Changing an antibody Fv one step at a time against a MerR family regulator

The surface this antibody covers is made of helices and their adjoining loops, largely nonpolar but with charged side chains at its margins. It belongs to a MerR family transcriptional regulator from Pseudomonadota, possibly a single domain of it. Every structure and binding outcome described here is a computer prediction, and none has been measured.

Target sequence: MKIGELAHLSGLTPSRIRFYERIGLLKTVDRRPNGYRTYPQQAVMILGLITTAQRAGFTLDEIRTLLPPDLEHWTMLY

Starting heavy-chain and light-chain variable domains: VH: QVQLQQSGPELVRPGVSVKISCKGSGYNSKKDSIHWVKQSHAESLEWIGVIVPSNGNTNYNQKFKDKATMTVDISSSTAYLELARLTSEDSAIYYCARASITLLGFGYWGQGTLVTVSS VL: DIVMTQTPKFLLVSAGDKVTITCKASQSPGLPVTWYQQKPGQSPKLLIYYVSYRYTGVPDRFTGSGYGTDFTFTISTVQAEDLAVYFCQQEYSNPPTFGGGTKVEIK

Structure prediction before any mutation:
């Protein structure tokens, strides 16, 4: 999916999603040759986990370490 | 699969404090948060706050910030809720609940601790 | 705080009936919406998380759905062991807040 659809489904702004990607919280971004970002559907769940963890008091460094961005890992859990 | 064991019922007079324990396993795990929930009656659940054992960070519901203090002892895998200056309005069942960074929602709950404040 | 208004407060149904419970949020809570079951004398038990995902071991008769501010929990064919109080919860913003609960009784 494109970033606009991901923003709609997750309830986040595109700039917030790009921020999470930039700091390594969301690493499974595929880029097409023209530079556009596409996101797997599991990204919606990962964004929910990231934002919930921040509100609980986990630091961004802890979230990056503990919440692996590899969506193949999340498929085993969900 | 993870068992949370809370301390037993408390019957106390107004004005004193009570400290409730919630013993689990693996509180040195970096993945978990411990939540506290008040149940005043069958249809009234209120979130008190959360403590992240790995870093000690807390977030309190503003309603409870002057009432409740959350701590954790990692070596004994025990979380604590202290309630200060008790009144009859503090009479309730208090639950601890464990959430994981990898799961939304409170997946594991203690059995609850009944606190009764009598005159 | 996001207020979760849960309806109905009470249902008396027969085994085999469909049960529908709704929660309306005072503002959109996004996707971290959870449903709990509390049987008499027990602590709450997680049934549905992230609006519609069943927790491990939860039977298929329990479903959740919703969008925007309106969320629905359904028991497709209620059974005697489903006698409980059911709660919705949002975790989108602090403090997390619960609905007022729905007591389901079986004739």
């Amino acid at each position: 999916m494109k970033i606009g659809e991901l923003a709609h489904l997750s309830g986040l702004t595109p700039s917030r999603i790009r921020f999470y990607e930039r700091i390594g919280l969301l690493k499974t971004v595929d880029r097409r040759p023209n530079g556009y970002r596409t996101y797997p559907q599991q990204a919606v769940m990962i964004l929910g986990l990231i934002t919930t963890a921040q509100r609980a008091g986990f630091t961004l460094d802890e979230i990056r370490t503990l919440l692996p961005p590899d969506l193949e890992h999340w498929t085993m859990l969900y | 699969q993870v068992q949370l064991q809370q301390s037993g019922p408390e019957l106390v007079r107004p004005g004193v404090s009570v400290k409730i324990s919630c013993k689990g396993s693996g509180y040195n795990s970096k993945k978990d948060s411990i939540h506290w929930v008040k149940q005043s009656h069958a249809e009234s659940l209120e979130w008190i706050g959360v403590i992240v054992p790995s870093n000690g960070n807390t977030n309190y519901n503003q309603k409870f910030k002057d009432k409740a203090t959350m701590t954790v002892d990692i070596s004994s895998s025990t979380a604590y809720l202290e309630l200060a200056r008790l009144t009859s309005e503090d009479s309730a069942i208090y639950y601890c609940a464990r959430a994981s960074i990898t799961l939304l929602g409170f997946g594991y709950w203690g059995q609850g601790t009944l606190v009764t404040v009598s005159s | 705080d996001i207020v979760m208004t849960q309806t109905p407060k009470f249902l008396l149904v027969s085994a085999g009936d469909k049960v529908t419970i709704t929660c309306k949020a005072s503002q959109s809570p996004g996707l971290p919406v959870t449903w709990y079951q509390q049987k008499p004398g027990q602590s709450p038990k997680l049934l549905i998380y992230y609006v519609s995902y069943r927790y491990t071991g939860v039977p298929d008769r329990f479903t959740g759905s919703g969008y925007g501010t309106d969320f629905t929990f359904t028991i497709s064919t209620v059974q005697a062991e489903d006698l409980a109080v059911y709660f919705c919860q949002q975790e989108y913003s602090n403090p997390p807040t619960f609905g007022g609960g729905t007591k389901v009784e079986i004739k």

Residues are numbered sequentially along each chain, not by an antibody scheme. Initially, the heavy-chain loop CDR-H2 lies along target Ala56, Gly57, Phe58 and Glu62, while CDR-H3 meets nonpolar target residues including Leu49, Phe58 and Leu66. The light chain reaches target Val44, Met45, Arg55 and Tyr78. Each step mutates the parent sequence, meaning the best design so far, and is compared with it.

We begin with heavy-chain p.Asn57Gln in CDR-H2, where the asparagine rests against target Gly57 and hydrogen bonds to its backbone. Should this mutation be adopted, the target is predicted to be held far more weakly, so the parent sequence stays. The variant cannot be placed reliably on the target. Glutamine carries the same amide on a longer arm, which may suit the local geometry poorly, but no contacts are available to confirm this.

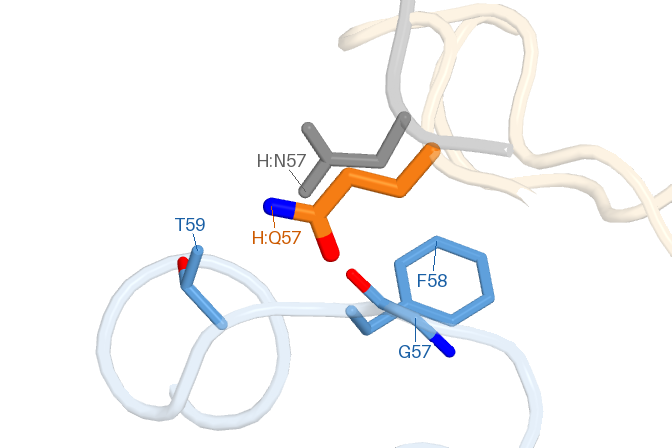
Heavy-chain p.Asn57Gln beside target Gly57, Phe58 and Thr59, with the old side chain gray, the new one orange and target residues blue, as in all close-ups. These views use one predicted model apiece and draw its polar contacts as dashes; the discussion ignores those that don't recur across predictions.

The next step pairs light-chain p.Gly30Ala in CDR-L1 with p.Tyr92Arg in CDR-L3. Gly30 has no lasting target contact, and Tyr92 hydrogen bonds through its backbone to target Arg55. Under this variant, interaction with the target is predicted to be favoured, and both mutations enter the parent sequence. Arg92 keeps the backbone bond and adds a hydrogen bond to the backbone of target Gly11, while Ala30 remains off the interface. Light-chain Glu91 gains a backbone bond to target Arg55, although heavy-chain Leu103 loses target Tyr78. Arginine's long reach is a plausible cause, but neither mutation is tested alone.

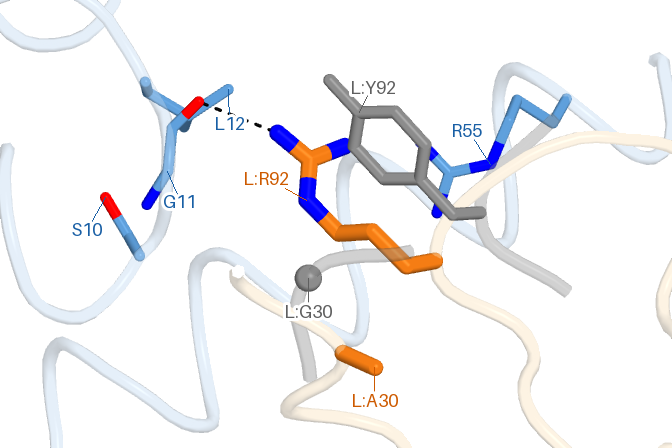
Light-chain p.Tyr92Arg and p.Gly30Ala, with target Ser10, Gly11, Leu12 and Arg55.

In CDR-H3, heavy-chain p.Leu104Phe replaces a leucine lying against target Gly48, Leu49 and Thr52. According to the structural model, it increases binding, and it is carried forward. Phe104 keeps target Gly48 and Leu49 and trades Thr52 for Met45 and Tyr78. Heavy-chain Leu103 also regains target Tyr78, while light-chain Tyr50 no longer leans on target Val44. Glycine leaves an open patch on a helix, and a broad ring probably covers this one and its nonpolar surroundings better than leucine does.

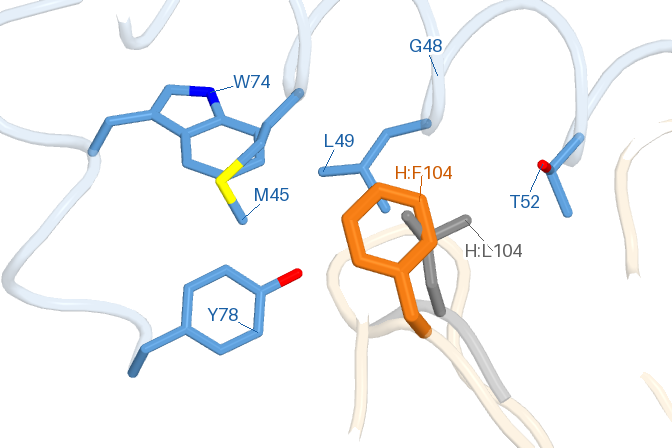
Heavy-chain p.Leu104Phe among target Met45, Gly48, Leu49, Thr52, Trp74 and Tyr78.

Heavy-chain p.Ile101Val is now combined with light-chain p.Pro32Lys. Ile101, in CDR-H3, nestles among target Ala53, Phe58, Ile63 and Leu66, whereas Pro32, in CDR-L1, only grazes target Thr52. The predicted effect on binding, judged against the parent sequence, is a large reduction, and the pair is dropped. Lys32 hydrogen bonds to target Thr51, Thr52 and the Gly48 backbone, and light-chain Glu91 forms a salt bridge with target Arg55. However, Val101 loses steady contact altogether, and heavy-chain Lys30 leaves target Leu66. The new polar bonds apparently cannot make up for the lost nonpolar contact.

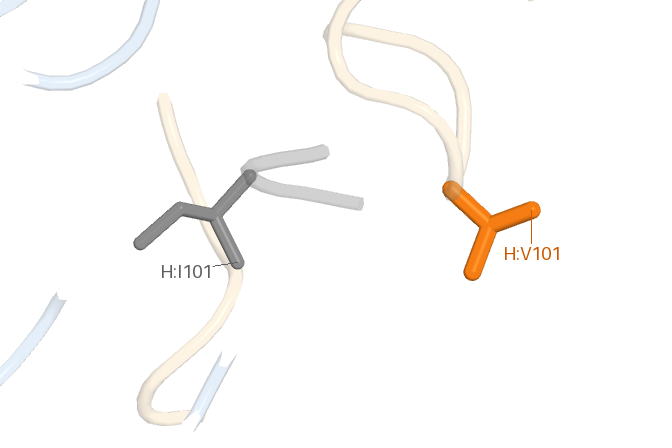
Heavy-chain p.Ile101Val, with the old binder laid onto the new pose and no target residue close enough to draw.

Another step joins heavy-chain p.Ile101Val, at the same nonpolar cluster, with light-chain p.Pro96Asp, replacing a CDR-L3 proline that has no stable target contact. This variant is likely to bind about as well as the parent sequence, which is retained. Here Val101 stays against target Ala53, Phe58 and Leu66, missing only Ile63. Asp96 forms a salt bridge with target Arg55, but light-chain Asn94 lets go of that arginine, so gains and losses may cancel.

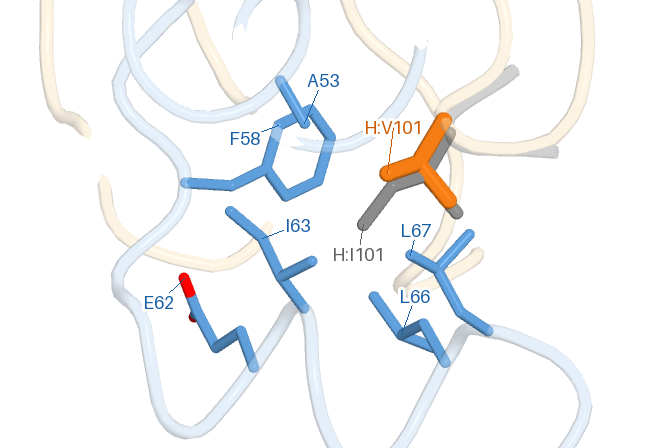
Heavy-chain p.Ile101Val with target Ala53, Phe58, Glu62, Ile63, Leu66 and Leu67.

Heavy-chain p.Asn28Asp, at a CDR-H1 position off the interface, is then tried with heavy-chain p.Ile101Val and light-chain p.Pro32Lys, again replacing the isoleucine in the cluster and the proline near target Thr52. Should these mutations be adopted, the target is expected to be held more weakly, so they are set aside. Asp28 finds no steady partner. Lys32 makes the same bonds as before, and Val101 again comes away, suggesting that this lysine and the shorter side chain are hard to accommodate together.

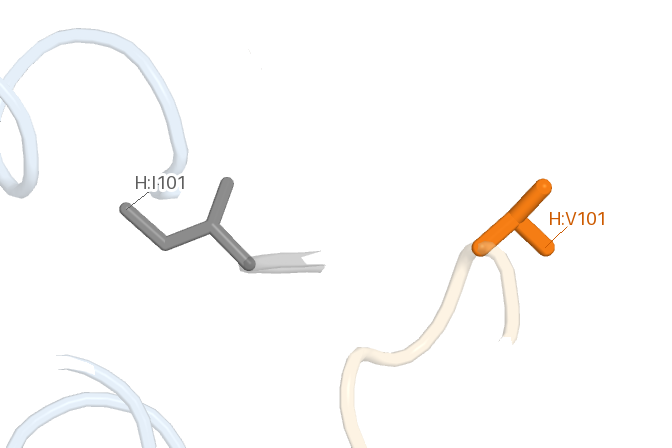
The old binder laid onto the new pose at heavy-chain p.Ile101Val, where no target residue is near enough to be shown.

Heavy-chain p.Ile101Val on its own removes a methyl group from the side chain touching target Ala53, Phe58, Ile63 and Leu66. Under this variant, interaction with the target is predicted to be essentially unaffected, and the parent sequence keeps isoleucine. Valine holds all of these but Ile63, although heavy-chain Lys30 slips from target Leu66 and heavy-chain Thr102 loses its backbone bond to target Tyr78. Valine alone therefore does not explain the earlier reductions, which seem to depend on the accompanying mutations.

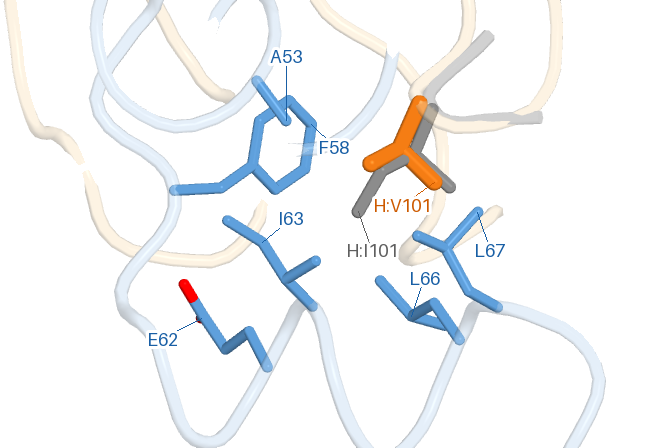
Heavy-chain p.Ile101Val alone, near target Ala53, Phe58, Ile63 and Leu66.

The following step combines heavy-chain p.Asn59Ile with light-chain p.Glu91Trp. Asn59, in CDR-H2, hydrogen bonds to the backbone of target Arg55 and Ala56, and Glu91, in CDR-L3, bonds through its own backbone to target Arg55. According to the structural model, the pair greatly decreases binding, and it is discarded. No dependable arrangement of the complex emerges. Isoleucine's side chain cannot hydrogen bond, and tryptophan puts bulk in place of a negative charge near an arginine, so either could be responsible.

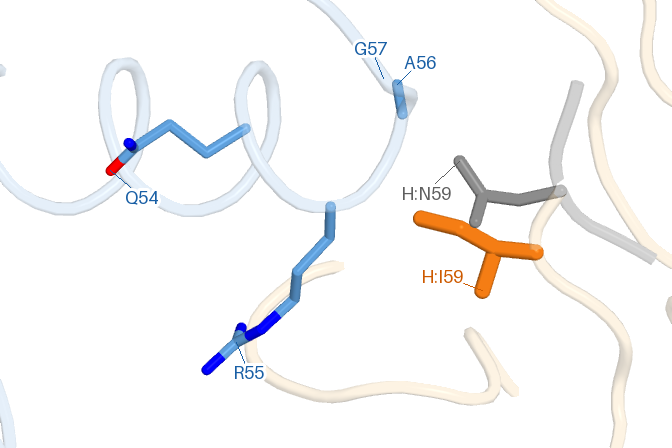
Heavy-chain p.Asn59Ile beside target Gln54, Arg55, Ala56 and Gly57.

Now light-chain p.Pro32Lys, p.Tyr49Ala and p.Pro96Asp are made together. Pro32 skims target Thr52, the framework residue Tyr49 rests on target Tyr78, and Pro96 has no steady partner. The computed effect on binding, judged against the parent sequence, is an improvement, and all three are carried forward. Lys32 lies against target Gly48 and hydrogen bonds to its backbone and to Thr51 and Thr52, while Asp96 makes its salt bridge to target Arg55. Ala49 still touches target Tyr78, now joined by light-chain Tyr53. Heavy-chain Ile101 stays seated this time, perhaps allowing the polar bonds to add to the nonpolar contact instead of replacing it. No single mutation can be given the credit.

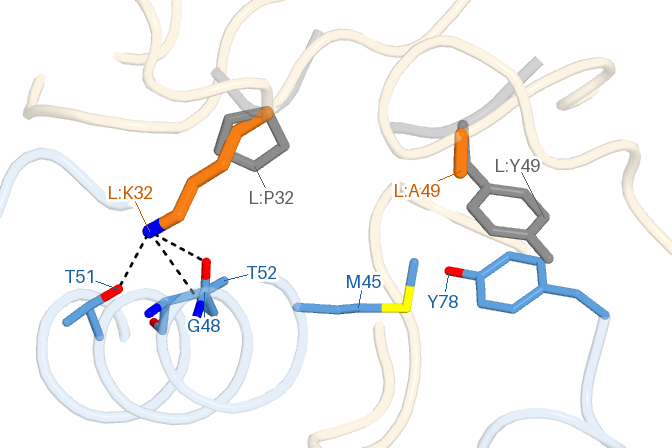
Light-chain p.Pro32Lys and p.Tyr49Ala with target Met45, Gly48, Thr51, Thr52 and Tyr78.

Back in CDR-H3, heavy-chain p.Thr102Ile and p.Leu103Arg alter residues that both touch target Leu77, with Leu103 also meeting Tyr78. The variant is likely to bind about as well as the parent sequence and is not kept. Ile102 maintains contact with target Leu77, whereas Arg103 merely brushes Leu49, Leu77 and Tyr78, and light-chain Ala49 loses target Tyr78. Close contact with this end of the target may contribute relatively little.

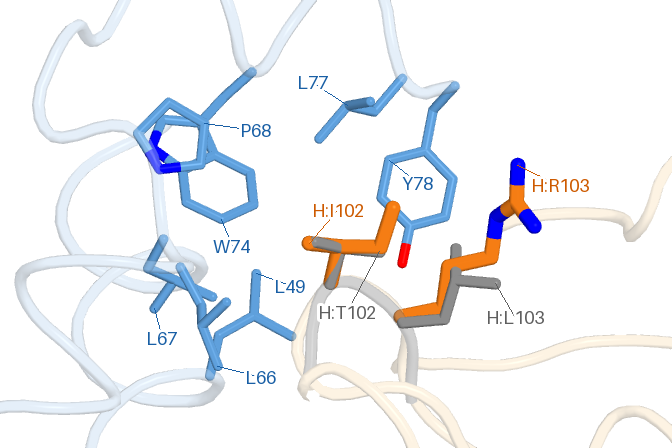
Heavy-chain p.Thr102Ile and p.Leu103Arg near target Leu49, Trp74, Leu77 and Tyr78.

Heavy-chain p.Ser33Trp and p.Asn55Gln come next. Ser33, in CDR-H1, touches target Phe58, and Asn55, in CDR-H2, hydrogen bonds to target Glu62 and the Gly57 backbone. Should the pair be adopted, the target is predicted to be held much more weakly, so the parent sequence stands. Trp33 spreads over target Thr52, Ala53, Ala56 and Phe58, but heavy-chain Ile101 loses Phe58. Gln55 touches target Phe58 and keeps the Glu62 bond, without the one to Gly57. Crowding by the ring, the missing backbone bond or both may be to blame.

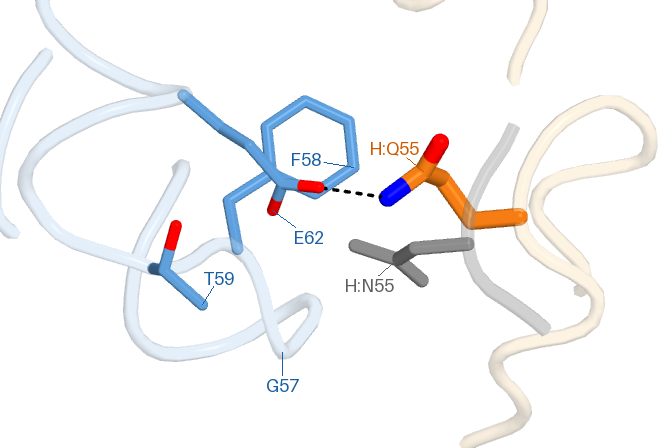
Heavy-chain p.Asn55Gln with target Gly57, Phe58, Thr59 and Glu62.

Heavy-chain p.Asn57Arg returns to the asparagine bonded to the backbone of target Gly57. Under this variant, interaction with the target is expected to be about unchanged, and asparagine stays. Arg57 lies against target Gly57 without the hydrogen bond, and heavy-chain Ser33 loses target Phe58. Neither that bond nor a short side chain thus appears essential here. The contacts do not explain why glutamine fares so differently, though it is tested in an earlier parent sequence.

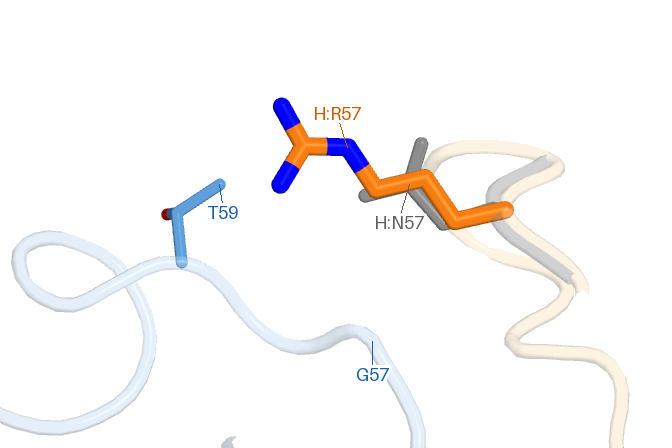
Heavy-chain p.Asn57Arg beside target Gly57 and Thr59.

Heavy-chain p.Leu103Val shortens the CDR-H3 side chain resting on target Leu77 and Tyr78. According to the structural model, it leaves binding roughly unaffected, and it is not adopted. Valine reaches both residues too, consistent with a position that tolerates varied side chains.

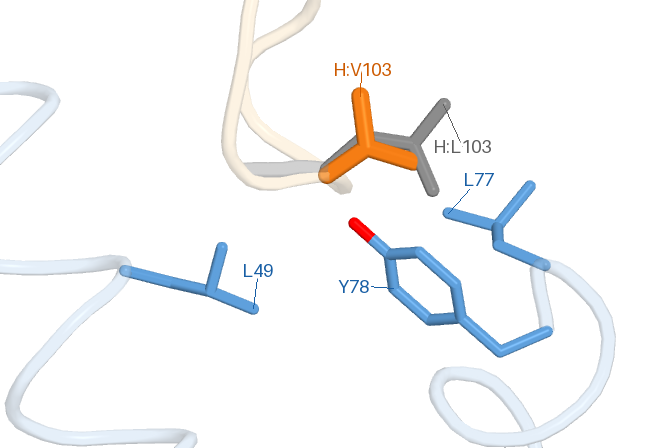
Heavy-chain p.Leu103Val near target Leu49, Leu77 and Tyr78.

A further step makes heavy-chain p.Asn55Ser, p.Asn59Glu and p.Phe104Asn. Asn55 bonds to target Gly57 and Glu62, Asn59 bonds to the target Arg55 backbone, and Phe104 covers target Met45, Gly48 and Leu49. The predicted effect on binding, judged against the parent sequence, is a steep reduction, and none is kept. The model finds no trustworthy placement. Serine has less reach, glutamate cannot donate a hydrogen bond to a backbone carbonyl, and asparagine is a poor match for a nonpolar patch, but these possible costs cannot be separated.

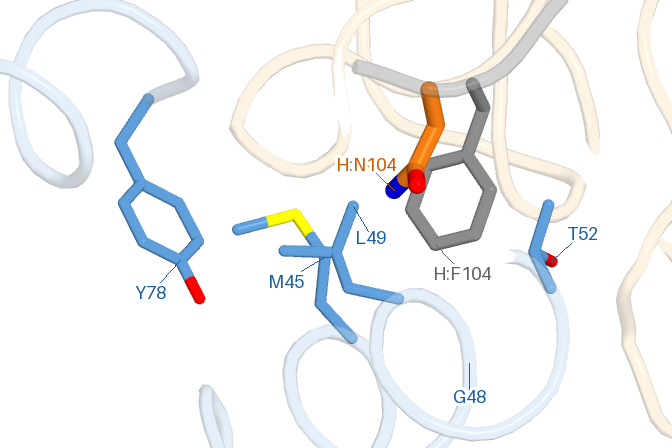
Heavy-chain p.Phe104Asn among target Met45, Gly48, Leu49, Thr52 and Tyr78.

In CDR-H2, heavy-chain p.Ser54His replaces a serine hydrogen bonded to target Glu62. The variant is likely to bind about as avidly as the parent sequence, which remains in place. Histidine makes only glancing contact with the glutamate. The serine's bond seems dispensable, perhaps because heavy-chain Asn55 also engages target Glu62.

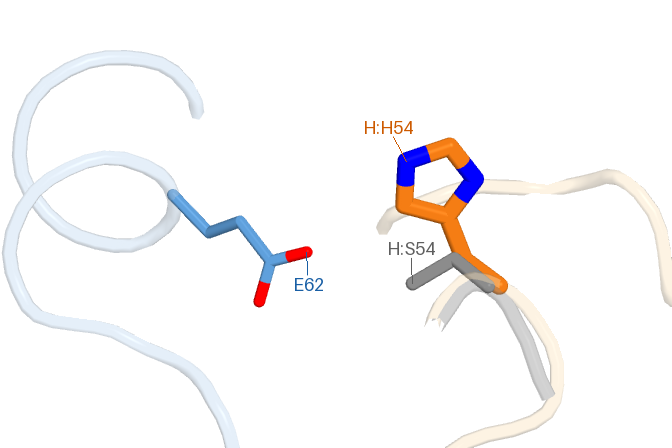
Heavy-chain p.Ser54His beside target Glu62.

Heavy-chain p.Val52Trp enlarges a CDR-H2 residue sitting against target Ala56, Gly57 and Phe58. Should it be adopted, the target is expected to be held far more weakly, so valine stays. Trp52 touches target Ala56 and Phe58 but not Gly57. Heavy-chain Ser33 loses target Phe58, heavy-chain Val50 loses target Ala56, and heavy-chain Asn55 loses its bond to target Gly57. Despite new contacts with target Leu9 and Leu67 elsewhere, the ring probably wedges closely fitted loops apart.

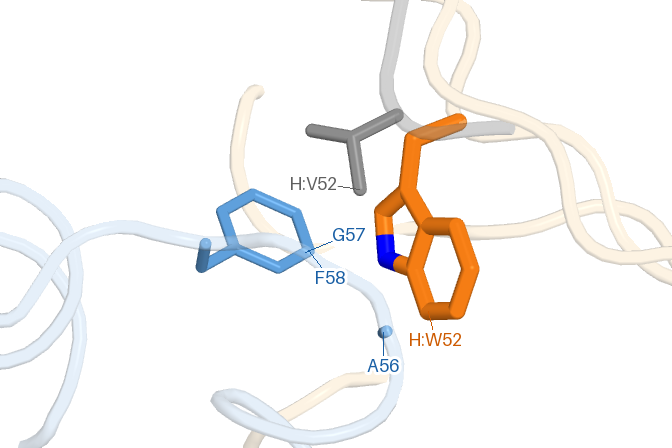
Heavy-chain p.Val52Trp against target Ala56, Gly57 and Phe58.

Light-chain p.Thr56Arg changes a CDR-L2 threonine that just skims target Leu77 and Tyr78. Under this variant, interaction with the target is predicted to be largely unaffected, and the parent sequence is retained. The arginine finds no lasting partner, so little seems gained or lost.

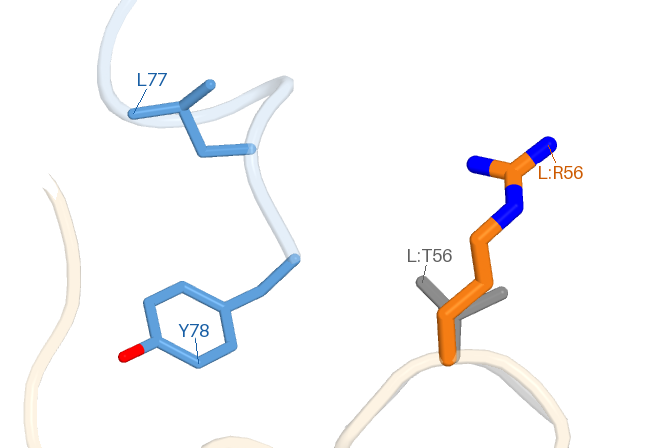
Light-chain p.Thr56Arg near target Leu77 and Tyr78.

The best design overall carries heavy-chain p.Leu104Phe with light-chain p.Gly30Ala, p.Pro32Lys, p.Tyr49Ala, p.Tyr92Arg and p.Pro96Asp. It is predicted to bind far better than the starting antibody, and its interface is modelled with confidence.

Final sequences: VH: QVQLQQSGPELVRPGVSVKISCKGSGYNSKKDSIHWVKQSHAESLEWIGVIVPSNGNTNYNQKFKDKATMTVDISSSTAYLELARLTSEDSAIYYCARASITLFGFGYWGQGTLVTVSS VL: DIVMTQTPKFLLVSAGDKVTITCKASQSPALKVTWYQQKPGQSPKLLIAYVSYRYTGVPDRFTGSGYGTDFTFTISTVQAEDLAVYFCQQERSNPDTFGGGTKVEIK

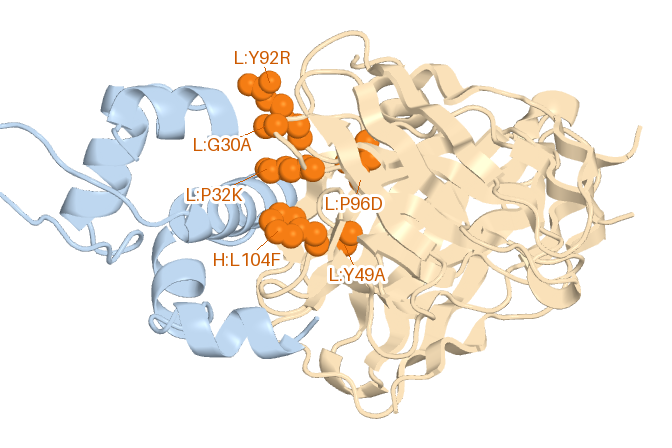
The whole final complex, with the target pale blue, the binder pale orange and side chains that differ from the start as orange spheres.

For this target, the predictions favor a nonpolar heavy-chain centre surrounded by polar contacts. Heavy-chain position 104 prefers phenylalanine to leucine over target Met45, Gly48 and Leu49, the only gain traced to a single mutation. Heavy-chain position 101 suits a branched nonpolar side chain seated against target Ala53, Phe58 and Leu66, with isoleucine the safer choice alongside light-chain Lys32. Along target Arg55 to Glu62, the predictions favor compact heavy-chain Ser33 and Val52 and the hydrogen bonding of heavy-chain Asn55 and Asn59, although only Val52 is tested separately.

In the light chain, the favored combinations place Lys32 at target Gly48, Thr51 and Thr52, Arg92 at the target Gly11 backbone, and acidic Asp96 at target Arg55. Heavy-chain positions 54, 102 and 103 and light-chain position 56 tolerate the changes tried without benefit. The predictions argue against bulky rings near target Ala56 and Phe58, glutamine at heavy-chain position 57, stripping several hydrogen-bonding or nonpolar contacts at once, and combinations that gain polar bonds while unseating heavy-chain residue 101.